Designing an antibody Fv against a Myxococcota DUF4404 family protein

How does an antibody grip a surface crowded with negative charge? This site on a DUF4404 family protein from Myxococcota is largely helical and rich in glutamate and aspartate, with a few arginines and small residues among them. Charged groups are comfortable in water, so a binder must compensate for the water it displaces.

Target sequence: MPTRRVRELAEELARELERDGALDAETRDALAELRGEVESALEEDAPASPPSARAHGFVERFERDHPELTALVQRLADALQAAGL

Starting design: VH: DVQLQESGPSLVKPSQTLSLTCSVTGDSKTGKRRSWIRKFPGNRLEYMGYVEGDGETQYNPSLKSRISITRDTSKNQYYLDLNSVTTEDTATYYCANLARGYWGQGTLVTVSA VL: DIVLTQSPATLSVTPGNSVSLSCRASQSVIFDLHWYQQKSHESPRLLIKYAKMLQSGIPSRFSGSGSGTDFTLSINSVETEDFGMYFCQQTRSFPYTFGGGTKLEIK

All structures and binding outcomes here come from computation, not from experiment. Each variant is built on the best design so far, called the template, and compared with it. Antibody residues are marked heavy or light, and unmarked residues belong to the target. Numbering runs sequentially along each chain.

1. What does light F31W+K49R do, given that light F31 rests against R28 and A32 and light K49, in the framework, hydrogen-bonds to S40? Result: Computed binding goes down sharply, and no reliable bound arrangement emerges. Both replacements are larger and may crowd the interface, but their effects cannot be separated.

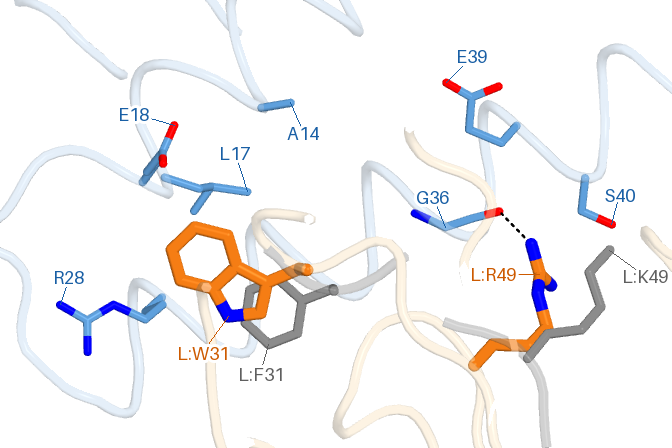
Light F31W+K49R near target residues including R28 and S40, with old side chains gray, new ones orange and target residues blue. In every panel, a dashed line is a polar contact in that particular model; the description keeps to bonds found in a majority of the models.

2. How does light F31K fare, replacing the CDR-L1 ring that lies against R28 and A32? Result: The variant scores below the template, and its placement is uncertain. In this background, lysine may not make up for the lost aromatic packing.

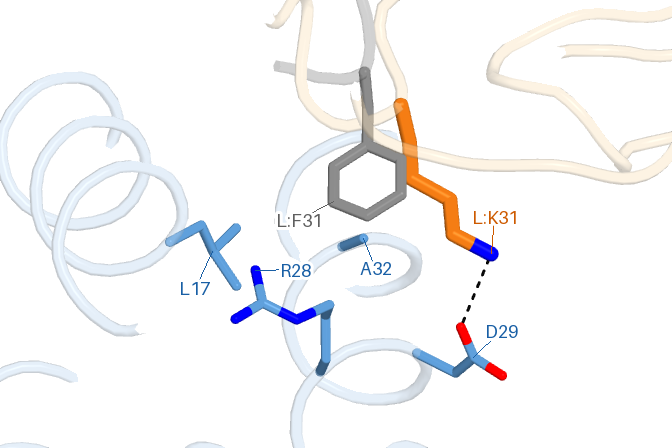
Light F31K with target L17, R28, D29 and A32.

3. In CDR-L1, light S28 hydrogen-bonds to E18 and light I30 touches A14 and E18. What follows from light S28N+I30H? Result: The variant is predicted to bind much more weakly, with no dependable pose. A polar ring may suit the patch around A14 poorly, although the asparagine could also be responsible.

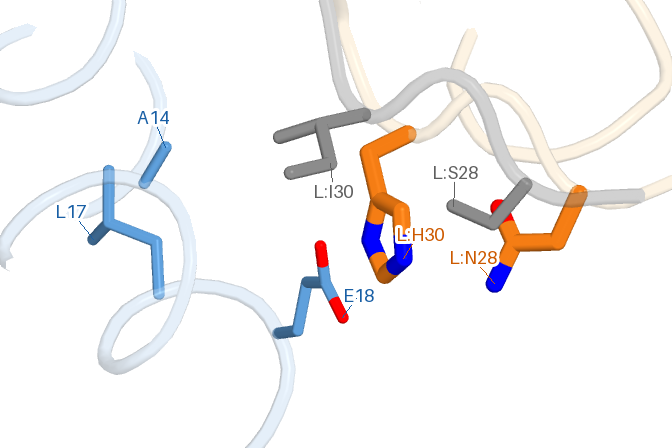
Light S28N+I30H with target A14, L17 and E18.

4. Heavy A99 in CDR-H3 touches E43, while light Y50 in CDR-L2 covers G36 and E39. What happens with heavy A99G + light Y50S? Result: Computed binding is about the same, and the template stays. Heavy G99 makes backbone hydrogen bonds with S40 and E43, heavy N97 bonds to the E43 backbone, and light S50 only grazes G36. The new bonds may offset the lost ring packing.

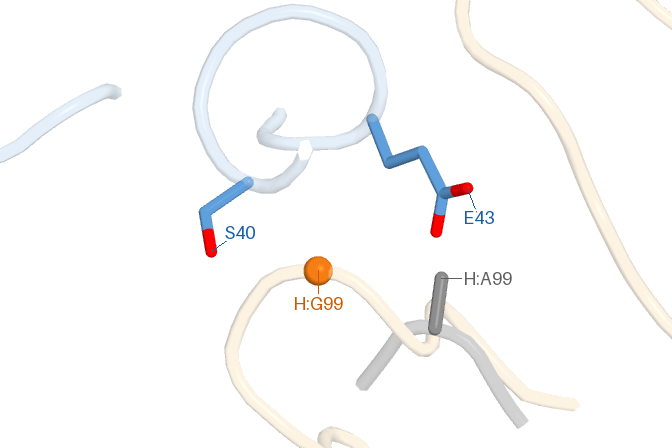
Heavy A99G with target S40 and E43.

5. What about heavy A99G + light I30L, changing the alanine against E43 and the isoleucine against A14 and E18? Result: Computed binding goes up, and this variant becomes the template. Light L30 keeps the same partners, heavy G99 brushes E43 and E44, and light K49 gains a salt bridge to E44. Small shape changes may let these charges meet, though neither mutation can be credited alone.

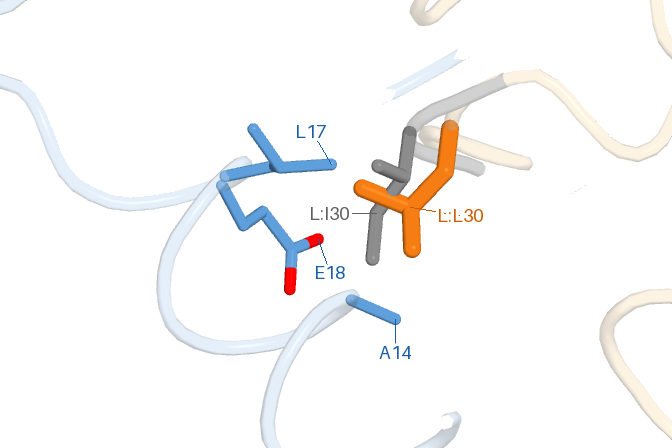
Light I30L with target A14, L17 and E18.

6. On this template, light F31 still lies against R28 and A32. What does light F31K do here? Result: The variant is predicted to bind more tightly and is carried forward. Light K31 touches A32 and forms a salt bridge with D29, which light K52 gives up. E43 gains a salt bridge from light K49 and a hydrogen bond from light Y50, while light M53 leaves G36 and E37. The contrast with variant 2 suggests that this lysine's value depends on how the surrounding loops sit.

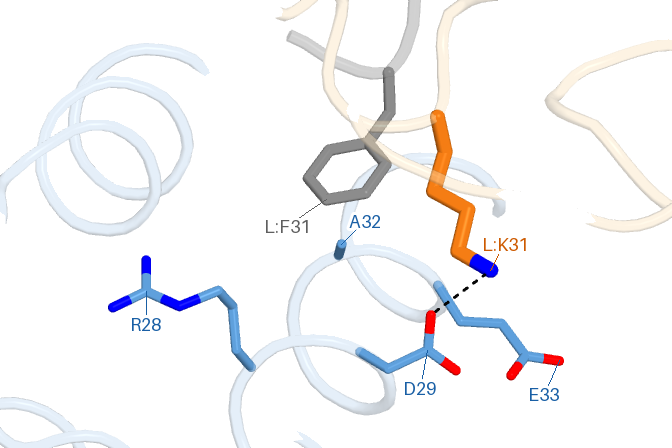
Light F31K with target R28, D29, A32 and E33.

7. Light M53 in CDR-L2 now leans on S40. What is the effect of light M53Y? Result: The variant ranks far worse, and its position on the target is unresolved. A rigid ring may not fit where flexible methionine can bend along the helix.

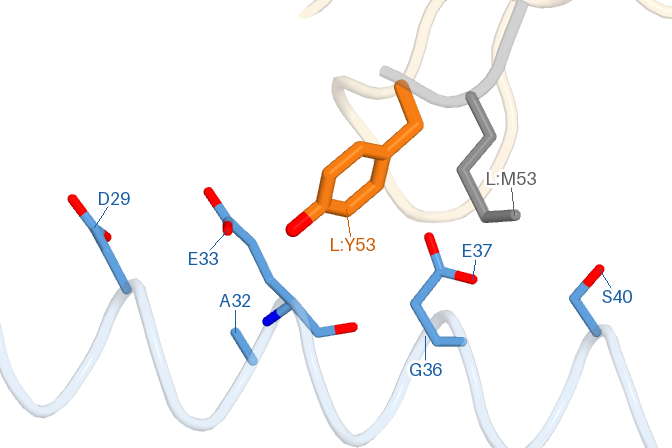
Light M53Y with target residues including G36, E37 and S40.

8. Light Y50 covers G36, E39 and S40 and hydrogen-bonds to E43, while light R92 in CDR-L3 pairs with E11 and E18. How does light Y50F+R92S compare? Result: It scores far below the template and yields no trustworthy pose. The mutations remove a hydroxyl and a positive charge that both engage glutamates, so either loss could matter.

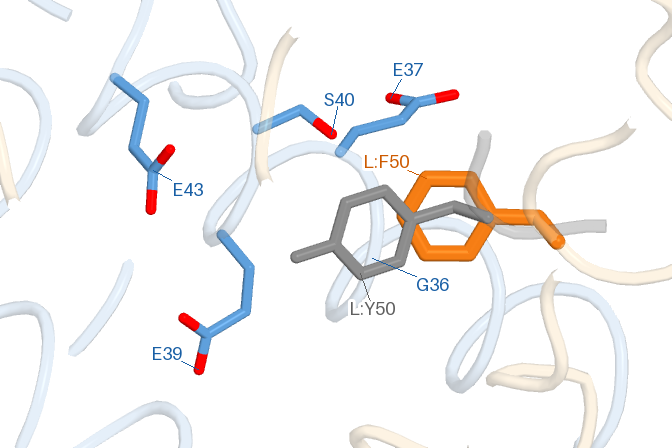
Light Y50F with target G36, E37, E39, S40 and E43.

9. Heavy K29 in CDR-H1 touches D45, and light K52 in CDR-L2 lies against E33 in a salt bridge. What comes of heavy K29I + light K52R? Result: The variant ranks better, and both mutations enter the template. Light R52 keeps the E33 contacts, while heavy I29 has no lasting target partner. Light L30 adds packing with R35, and light Y50 with E43. The fit may be closer overall, but the contacts at the mutated positions do not explain the gain.

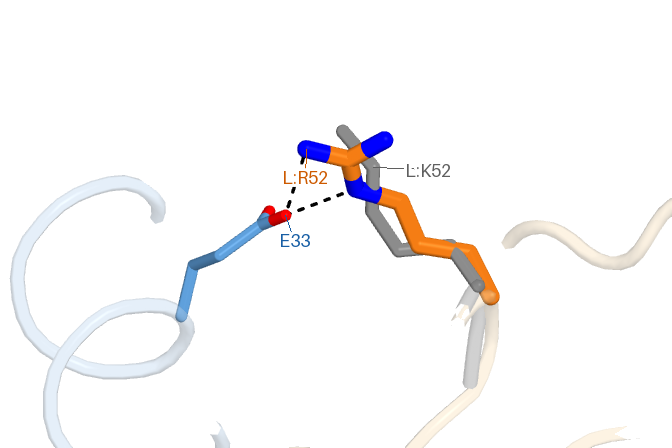
Light K52R with target E33.

10. In CDR-L1, light S28 now only skims E18, and light D32 forms a salt bridge with R35. What does light S28D+D32L change? Result: Computed binding drops steeply, leaving no reliable pose. Leucine cannot balance the charge of R35, and the new aspartate may repel E18. Either could account for the drop.

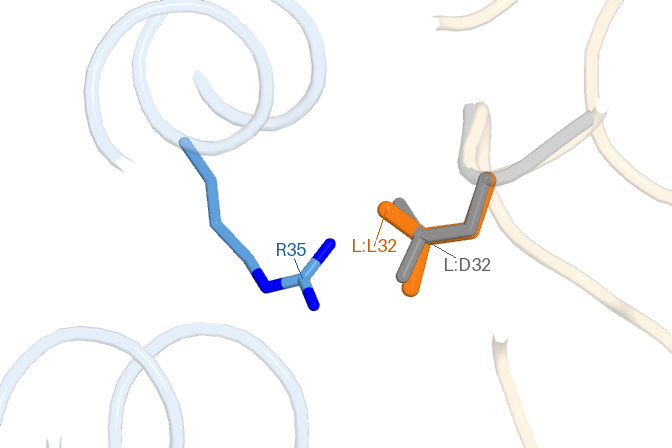
Light D32L with target R35, overlaid on the template's pose.

11. Light K49 hydrogen-bonds to S40 and pairs with E43 and E44, while light M53 touches S40. Where does light K49S+M53Y rank? Result: It falls far below the template, with no clear placement. Serine cannot replace the salt bridges, but the tyrosine is already damaging alone in variant 7, so the cost of losing the lysine is unknown.

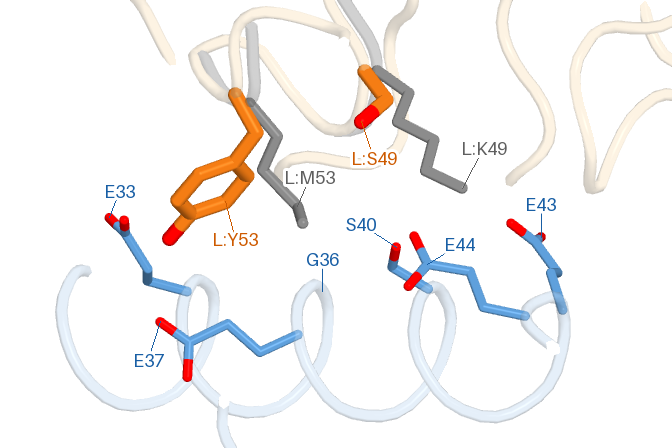
Light K49S+M53Y with target residues including S40, E43 and E44, overlaid on the template's pose.

12. Light L30 contacts A14, E18 and R35, and light R52 pairs with E33. What happens with light L30G+R52K? Result: Much weaker binding is predicted, and the bound arrangement is uncertain. Since light K52 serves in earlier templates, suspicion falls on glycine, which removes the packing side chain and may loosen the loop.

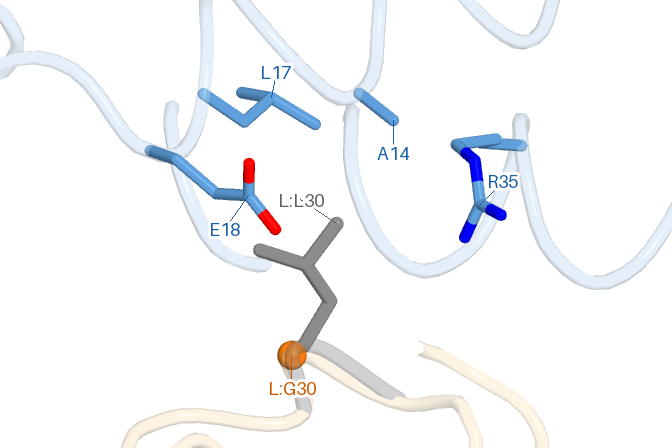
Light L30G with target A14, L17, E18 and R35, overlaid on the template's pose.

13. Heavy R100 in CDR-H3 pairs with D45, while light K31 bridges D29 and E33 and touches A32. How does heavy R100K + light K31F fare? Result: The variant ranks far worse. Heavy K100 makes no persistent contact, light F31 keeps only A32, and light K49 loses its salt bridge to E43. Lost charge pairing is the likely cause, though each mutation's share is unclear.

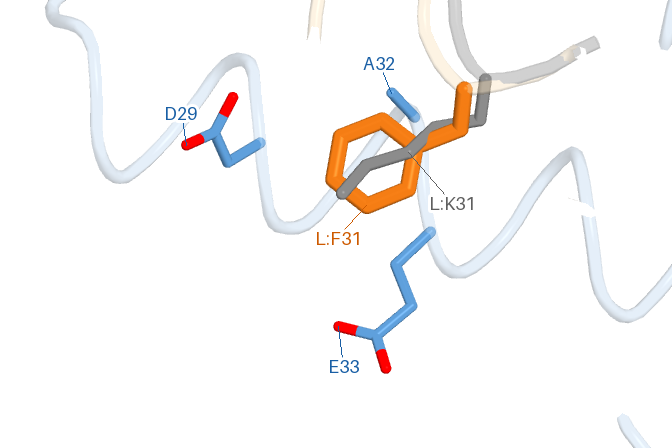
Light K31F with target D29, A32 and E33.

14. Light Y50 spans G36, E39, S40 and E43, hydrogen-bonding to E43. What does light Y50D do? Result: Computed binding goes far down, and no convincing pose remains. Serine is tolerated here in variant 4, albeit in another background, so repulsion from E39 and E43 probably adds to any cost of losing the ring.

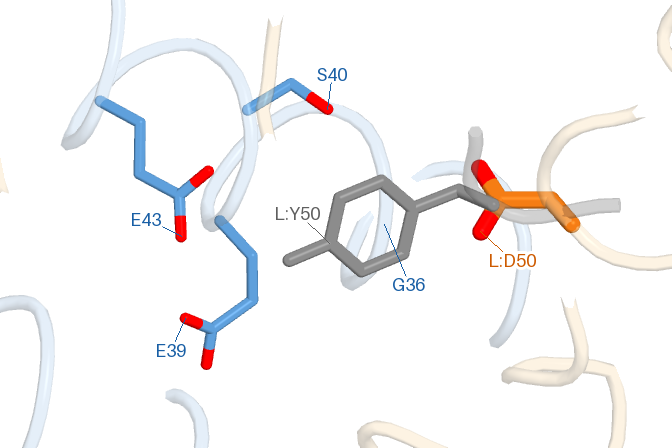
Light Y50D with target G36, E39, S40 and E43.

15. Heavy G99 makes glancing contact with E43, and light R52 holds its salt bridge to E33. What follows from heavy G99A + light R52E? Result: The variant is predicted to bind far more weakly and cannot be placed with confidence. Glutamate probably repels E33, and restoring alanine may also disturb the fit.

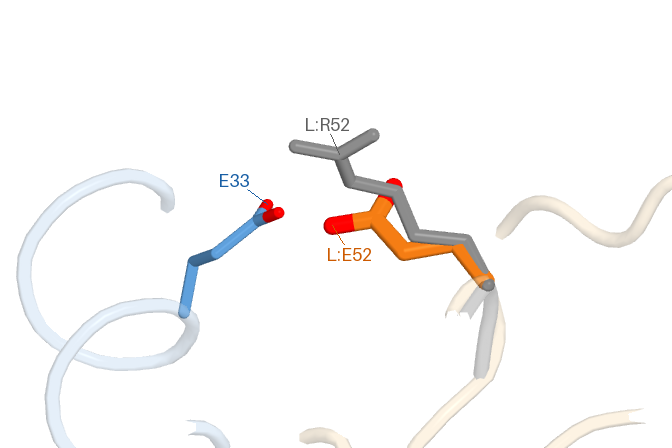
Light R52E with target E33, overlaid on the template's pose.

The best design overall is variant 9, which carries heavy K29I+A99G and light I30L+F31K+K52R. It ranks far better than the starting design, and its predicted interface is moderately confident.

Final design: VH: DVQLQESGPSLVKPSQTLSLTCSVTGDSITGKRRSWIRKFPGNRLEYMGYVEGDGETQYNPSLKSRISITRDTSKNQYYLDLNSVTTEDTATYYCANLGRGYWGQGTLVTVSA VL: DIVLTQSPATLSVTPGNSVSLSCRASQSVLKDLHWYQQKSHESPRLLIKYARMLQSGIPSRFSGSGSGTDFTLSINSVETEDFGMYFCQQTRSFPYTFGGGTKLEIK

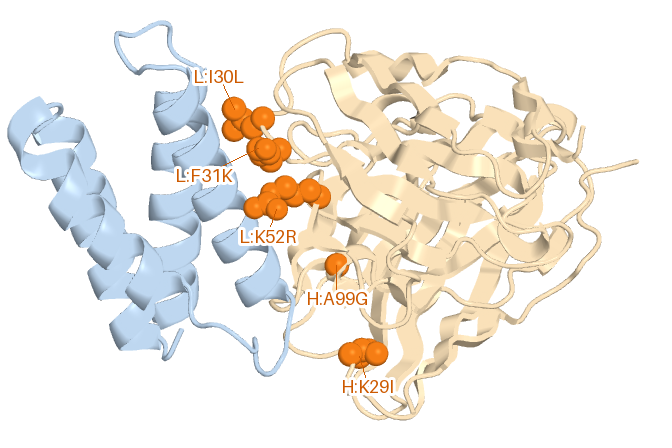
The whole final complex, with the target pale blue, the binder pale orange and side chains that differ from the start as orange spheres.

What does this target want from a binder? The predictions favor positive side chains placed to reach its acids, mostly from the light chain. Light K31 meets D29 and E33, light R52 meets E33, light K49 meets E43 and E44, and light R92 meets E11 and E18. Heavy K32 and heavy R100 both engage D45, while light D32 supplies the opposite charge for R35. Most of these roles rest on modelled contacts or paired mutations, and the benefit of light K31 depends on its background.

Between the charges, the predictions favor an aliphatic side chain such as light L30 against A14, light Y50 lying over G36 and bonding to E43, and flexible light M53 beside S40, together with a small heavy G99 near E43. They disfavor aspartate at light 50 and tyrosine at light 53. Less directly, they argue against acids at light 28 or light 52, histidine or glycine at light 30, and removing established salt bridges.